Interviewer: The starting design is a 72-residue minibinder against bacterial rRNA biogenesis protein Rrp5, or possibly one domain of it.

Target: MGSELLKIAEGFSIVAEGLRGLAKAEGDSKTAEKDTGRTQKVQPEAQQEQPATLEGVRALMAQKTQEGKSKEVKELLQKFGAAKLSAVNPEDYPALIQEAQVL

Starting design: QKKKEEEEDIIFIIEIFIEFLEDLKKKLIKLLKKVIAKGSKKKIKQIKKIIKAILDNMKTLKKVLKKLKKEQ

Folding the sequences together gives this model.
Amino acid sequence: MGSELLKIAEGFSIVAEGLRGLAKAEGDSKTAEKDTGRTQKVQPEAQQEQPATLEGVRALMAQKTQEGKSKEVKELLQKFGAAKLSAVNPEDYPALIQEAQVL
Amino acid sequence: QKKKEEEEDIIFIIEIFIEFLEDLKKKLIKLLKKVIAKGSKKKIKQIKKIIKAILDNMKTLKKVLKKLKKEQ
């Protein structure tokens, strides 16, 4: 069991490094300036509105699970009548996101 | 009883990660299609490597998941 967990952790590291490399290449080839709106276009980092799509909800739940809040995530899903994220009614996604963000 | 709860918690965590990686893979495949249309060969190779790493990681996650569910 432990060796598989280490393989999983290594796999996440490889994915993260690949994504960083891709982002660096985007920055280099994009002199068209992704002007981060320096000051303005970009609201405080907390602001990236989370899309109320299944993919957005999954990303938020994975983030909270990685932060060590898996129990809270599990309880939140159970509150919406779901043992798994895929079982949550899409109409509930906005409420689920709001509650998950404050975990 | 306690061991069973710990395995269920691990299963829950693994399923969350698998679903996240599936969504990430889908996004990278969409990006790959755009990059292929632009002909950016370096980025094509970079994106394909990331997708392969995702697939390998998901394979390990699914292996652990099957093992834990079989023990229940």

How does it sit?

Designer: Its first helix runs along target Arg58 to Leu77, with salt bridges to Arg58 and Lys74. Its second covers a largely nonpolar strip from target Met1 to Leu22. Every structure and outcome here is computed, and none is measured.

Interviewer: Would p.Ile13Ala with p.Phe17Asn be worth keeping?

Designer: Yes, predicted binding improves, so both carry forward. Binder Ala13 still touches target Thr65 but leaves Ser70. Binder Asn17 keeps contact with target Phe12 and adds hydrogen bonds to Thr65 and Gln66, suggesting that an amide suits this partly polar patch.

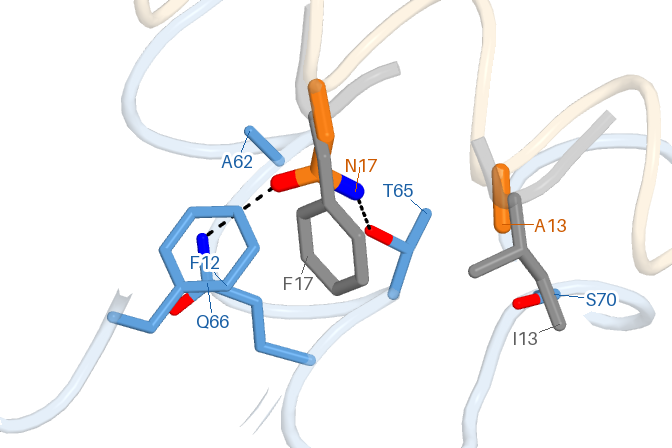
Binder p.Phe17Asn and p.Ile13Ala, old side chains gray and new orange, with target Phe12, Ala62, Thr65, Gln66 and Ser70 in blue. These views use one predicted model apiece and draw its polar contacts as dashes; only those that persist from model to model count as bonds in the text.

Interviewer: Is the binder improved by p.Glu8Tyr and p.Ile50Tyr?

Designer: It appears not; predicted binding worsens. Binder Ile50 rests against target Gly18, Leu19 and Leu22, whereas tyrosine keeps only Gly18, perhaps fitting poorly. Either residue at binder position 8 merely grazes target Lys74.

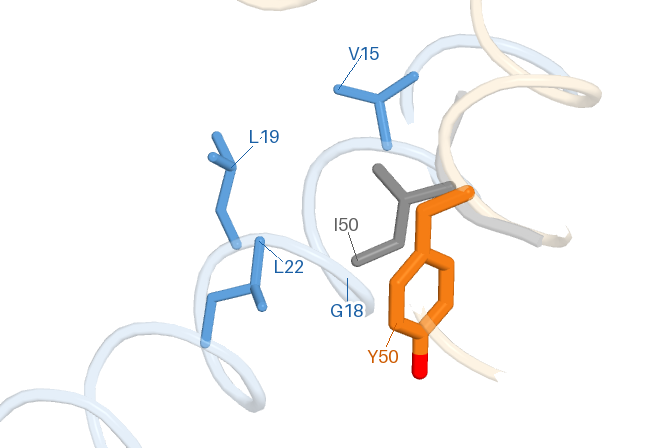
Binder p.Ile50Tyr beside target Gly18, Leu19 and Leu22.

Interviewer: Keep or toss p.Lys25Arg, p.Leu31Lys and p.Gln46Leu?

Designer: Either; predicted binding is about the same, and they are left behind. Binder Lys31 gains a salt bridge to target Glu26, and binder Leu46 settles against target Gly21 and Leu22, to no evident benefit. Binder position 25 still lacks a steady partner.

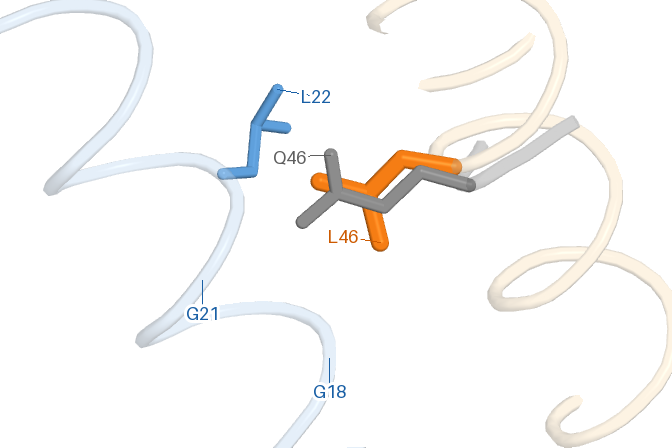
Binder p.Gln46Leu beside target Gly21 and Leu22.

Interviewer: Where do p.Ala13Val and p.Asn57Asp land relative to the best design so far?

Designer: Below it in predicted binding. Both positions keep their partners, though some packing elsewhere disappears. Binder Asp57 puts a charge against target Gly11 and Phe12, where shedding water may be costly.

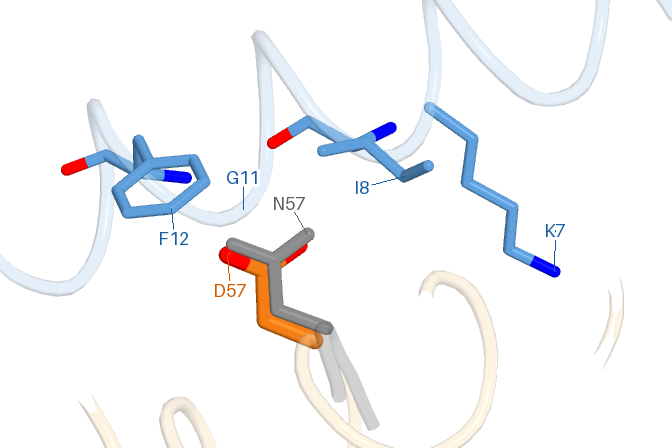
Binder p.Asn57Asp beside target Gly11 and Phe12.

Interviewer: Would a variant with p.Glu19Lys, p.Phe20Tyr and p.Leu61His be preferred?

Designer: No, it is predicted to bind far worse, and it cannot be placed reliably. Binder Glu19 pairs with target Arg58, which could repel a lysine. But binder Phe20 and Leu61 also make nonpolar contacts, so the blame cannot be assigned.

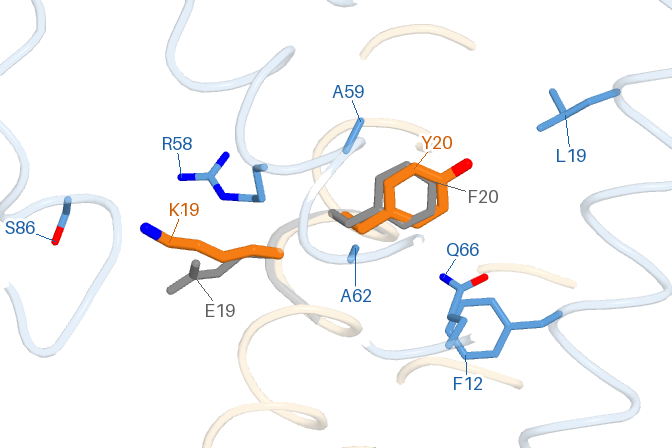
Binder p.Phe20Tyr and p.Glu19Lys, laid onto the earlier design's pose, near target Arg58, Ala59 and Ala62.

Interviewer: Do p.Phe12Asp, p.Asp23Trp and p.Leu61Gln weaken or strengthen the grip?

Designer: They greatly weaken the predicted grip, leaving its position uncertain. The edits remove binder Phe12's ring from target Val73, Lys74 and Leu77, binder Asp23's charge from target Arg58, and binder Leu61's hydrocarbon from target Ile8 and Phe12. Any of these could matter.

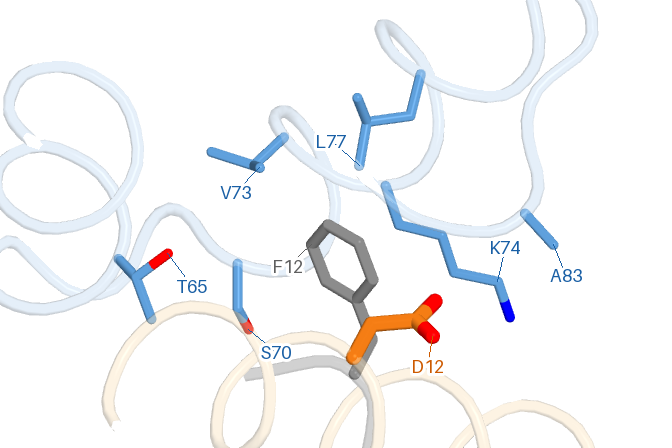
Binder p.Phe12Asp near target Val73, Lys74 and Leu77.

Interviewer: Are p.Asp23Glu and p.Ile54Leu worth adopting?

Designer: No, predicted binding declines. Binder Glu23, like the aspartate, pairs with target Arg58 beside the similarly charged Glu55. Binder Leu54 only brushes target Val15, where isoleucine packs properly, so side-chain shape may matter.

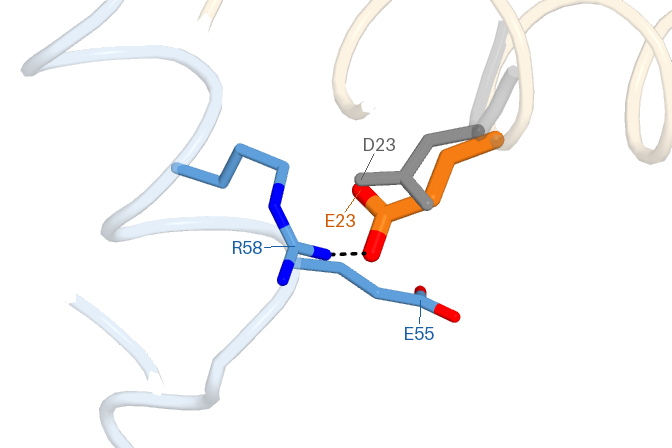
Binder p.Asp23Glu beside target Glu55 and Arg58.

Interviewer: Do p.Asp23Ser and p.Leu61Ser improve the binder?

Designer: Apparently not; modelled binding worsens. Binder Ser23 avoids the like charge of target Glu55 but forfeits the Arg58 salt bridge. Binder Ser61 loses target Phe12 and hardly reaches Ile8. Both serines seem too short.

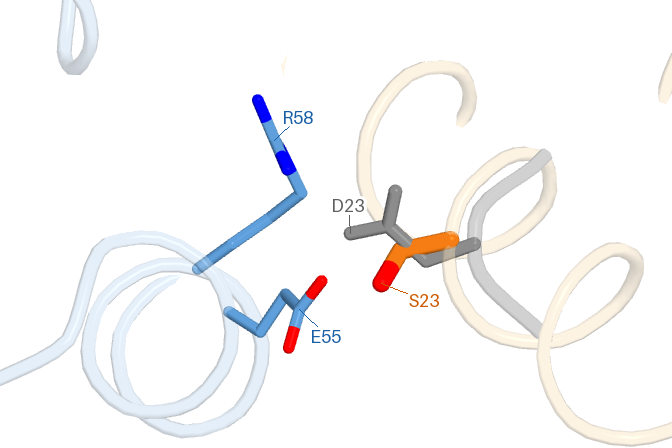
Binder p.Asp23Ser beside target Glu55 and Arg58.

Interviewer: What about p.Ala13His and p.Lys38Tyr: keep or toss?

Designer: Toss; predicted binding worsens. Binder His13 adds hydrogen bonds to target Ser70 and the backbone of Thr65, while binder position 38 has no lasting contact either way. The contacts don't explain the decline.

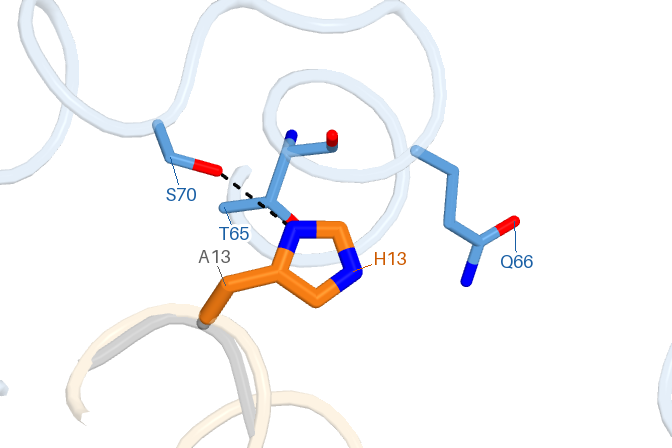
Binder p.Ala13His beside target Thr65 and Ser70.

Interviewer: Where does the variant with p.Asp9Leu and p.Asn57Leu land?

Designer: Above the best design so far in predicted binding, so both edits stay. Binder Leu9 trades a salt bridge with target Lys74 for packing against it, and keeps Lys71; lysine stems offer hydrocarbon surface. Binder Leu57 adds target Ile8 to Gly11 and Phe12, plausibly suiting that greasy patch.

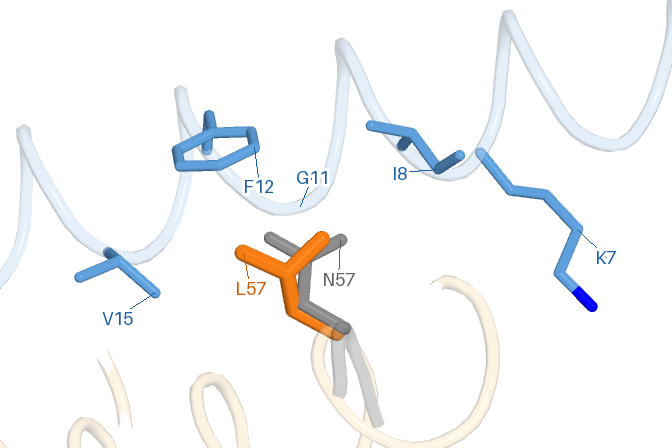
Binder p.Asn57Leu beside target Ile8, Gly11 and Phe12.

Interviewer: Would p.Ile47Tyr with p.Lys67Ser be preferred?

Designer: No, the best design so far is expected to bind better. Binder Tyr47 meets target Leu22 as isoleucine does, but binder Ser67 loses lysine's salt bridge to target Glu4, a possible cause.

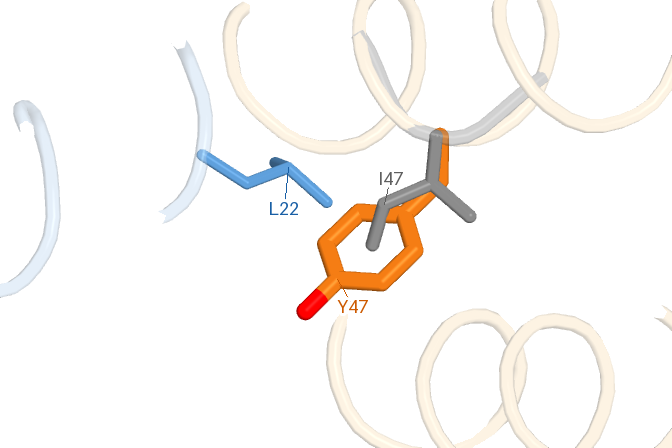
Binder p.Ile47Tyr beside target Leu22.

Interviewer: Is the grip weaker or stronger with p.Leu57Asn, p.Leu61Ala and p.Leu68Ala?

Designer: Much weaker, by prediction. Binder Asn57 loses target Phe12, and binder Ala61 still touches target Ile8 but offers less surface. Binder position 68 has no steady contact before or after. Thinning neighbouring leucines together may strip too much nonpolar cover.

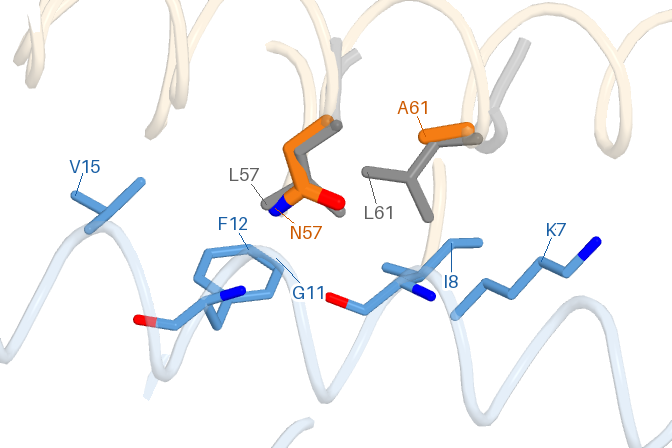
Binder p.Leu57Asn and p.Leu61Ala beside target Ile8, Gly11 and Phe12.

Interviewer: If p.Gln1Ser, p.Ile10Met and p.Phe20Tyr were adopted, would they be worth keeping?

Designer: Yes, predicted binding improves, and all carry forward. Binder Tyr20 keeps phenylalanine's partners, target Arg58, Ala59 and Ala62. Binder Ser1 makes no steady contact, and binder Met10 just skims target Leu5. Elsewhere, binder Glu5 pairs with target Lys71 and binder Val64 reaches target Ile8. No edit can claim the credit, but Tyr20 is tolerable here despite its earlier appearance in a poor variant.

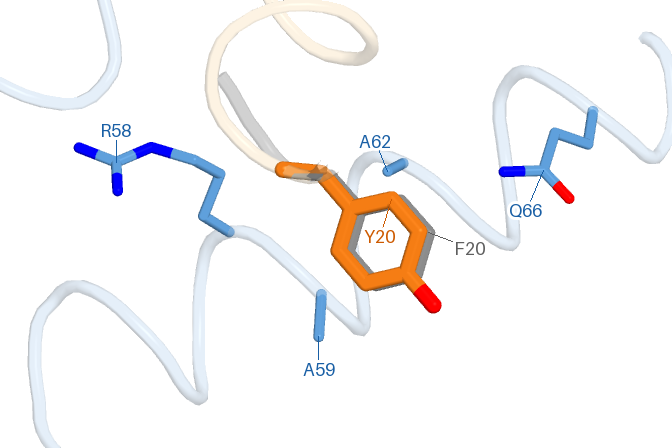
Binder p.Phe20Tyr beside target Arg58, Ala59 and Ala62.

Interviewer: Is the binder improved by p.Leu57Asn, p.Val64Ala and p.Lys66Arg?

Designer: It appears not; computed binding worsens. Binder Asn57 gives up target Ile8, while binder Ala64 loses target Met1 and scarcely reaches Glu4 and Ile8. Reduced nonpolar packing is again a likely reason, as binder position 66 holds no contact either way.

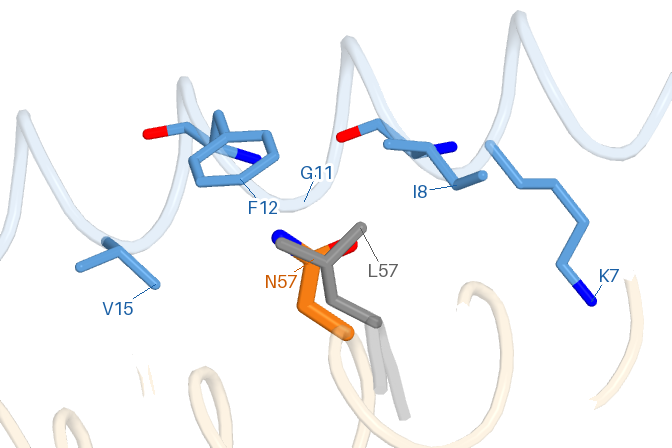
Binder p.Leu57Asn beside target Ile8, Gly11 and Phe12.

Interviewer: Keep or toss p.Ala53Leu with p.Leu61Ile?

Designer: Toss; predicted binding falls. Binder Leu53 packs against target Ile14, which alanine only grazes, and binder Ile61 adds target Phe12 to Ile8. Binder Thr60 loses target Ile8, but the contacts offer no clear explanation.

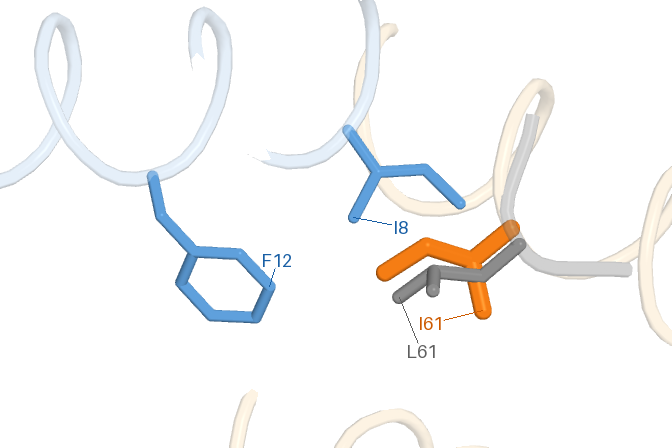
Binder p.Leu61Ile beside target Ile8 and Phe12.

Interviewer: Where do p.Ile50Thr and p.Leu61Val land?

Designer: Below the best design so far in predicted binding. Binder Thr50 keeps target Gly18 and Leu19 but loses Leu22, and binder Val61 still meets target Ile8. These smaller side chains probably fill the space less well.

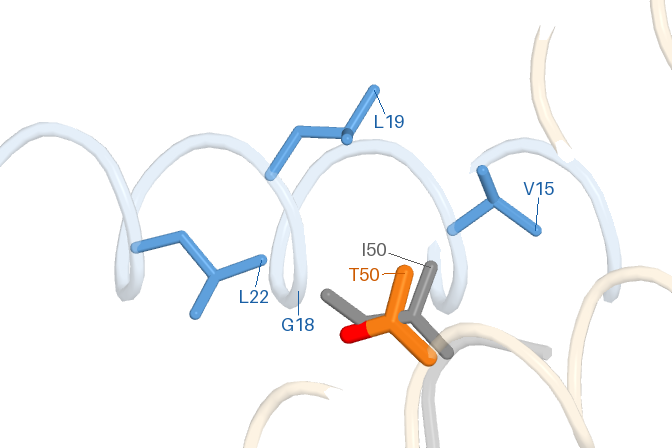
Binder p.Ile50Thr beside target Gly18, Leu19 and Leu22.

Interviewer: Would p.Glu19Asp, p.Tyr20Asp and p.Val64Ile be preferred?

Designer: No, the best design so far is predicted to bind better. The shorter binder Asp19 loses the salt bridge to target Arg58. Binder Asp20 sets a charge against target Ala59 and Ala62, where a ring probably fits better, and binder Ile64 loses target Met1.

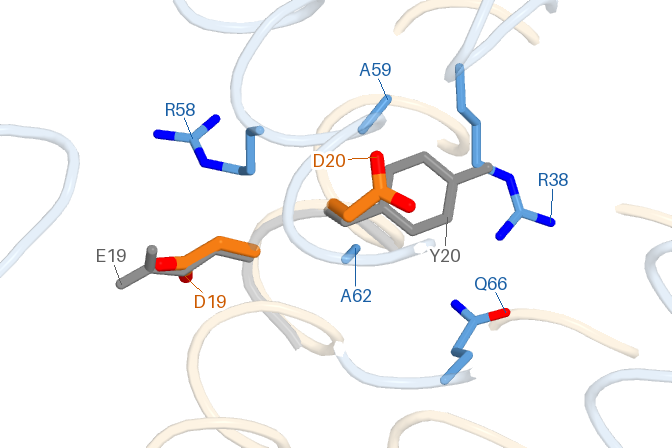
Binder p.Tyr20Asp and p.Glu19Asp beside target Arg58, Ala59 and Ala62.

Interviewer: Which design is best overall?

Designer: The one combining p.Gln1Ser, p.Asp9Leu, p.Ile10Met, p.Ile13Ala, p.Phe17Asn, p.Phe20Tyr and p.Asn57Leu. It is predicted to bind far better than the start, with a confidently modelled interface.

Final design: SKKKEEEELMIFAIEINIEYLEDLKKKLIKLLKKVIAKGSKKKIKQIKKIIKAILDLMKTLKKVLKKLKKEQ

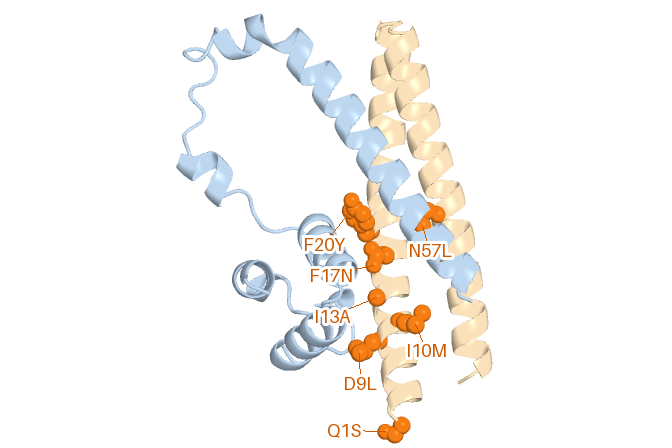
The whole final complex, target pale blue and binder pale orange, with side chains that differ from the start as orange spheres.

Interviewer: What does this target want from a binder?

Designer: The edits come in groups, so each preference is an inference. On the second helix, the predictions favor fitted aliphatic side chains: binder Ile47, Ile50, Ile54, Leu57, Leu61 and Val64, covering target Leu22, Val15, Phe12 and Ile8. Binder Lys67 supplies a charge for target Glu4.

On the first helix, they favor binder Leu9 against the target's lysines, aromatic rings at binder positions 12 and 20, and a small Ala13. They also favor binder Asn17 for hydrogen bonds to target Thr65 and Gln66, and binder Glu19 and Asp23 for target Arg58.

They disfavor charges on the nonpolar patches, breaking the Arg58 salt bridges, and replacing binder Ile50 or Leu61. Extra contacts alone are no assurance of better predicted binding.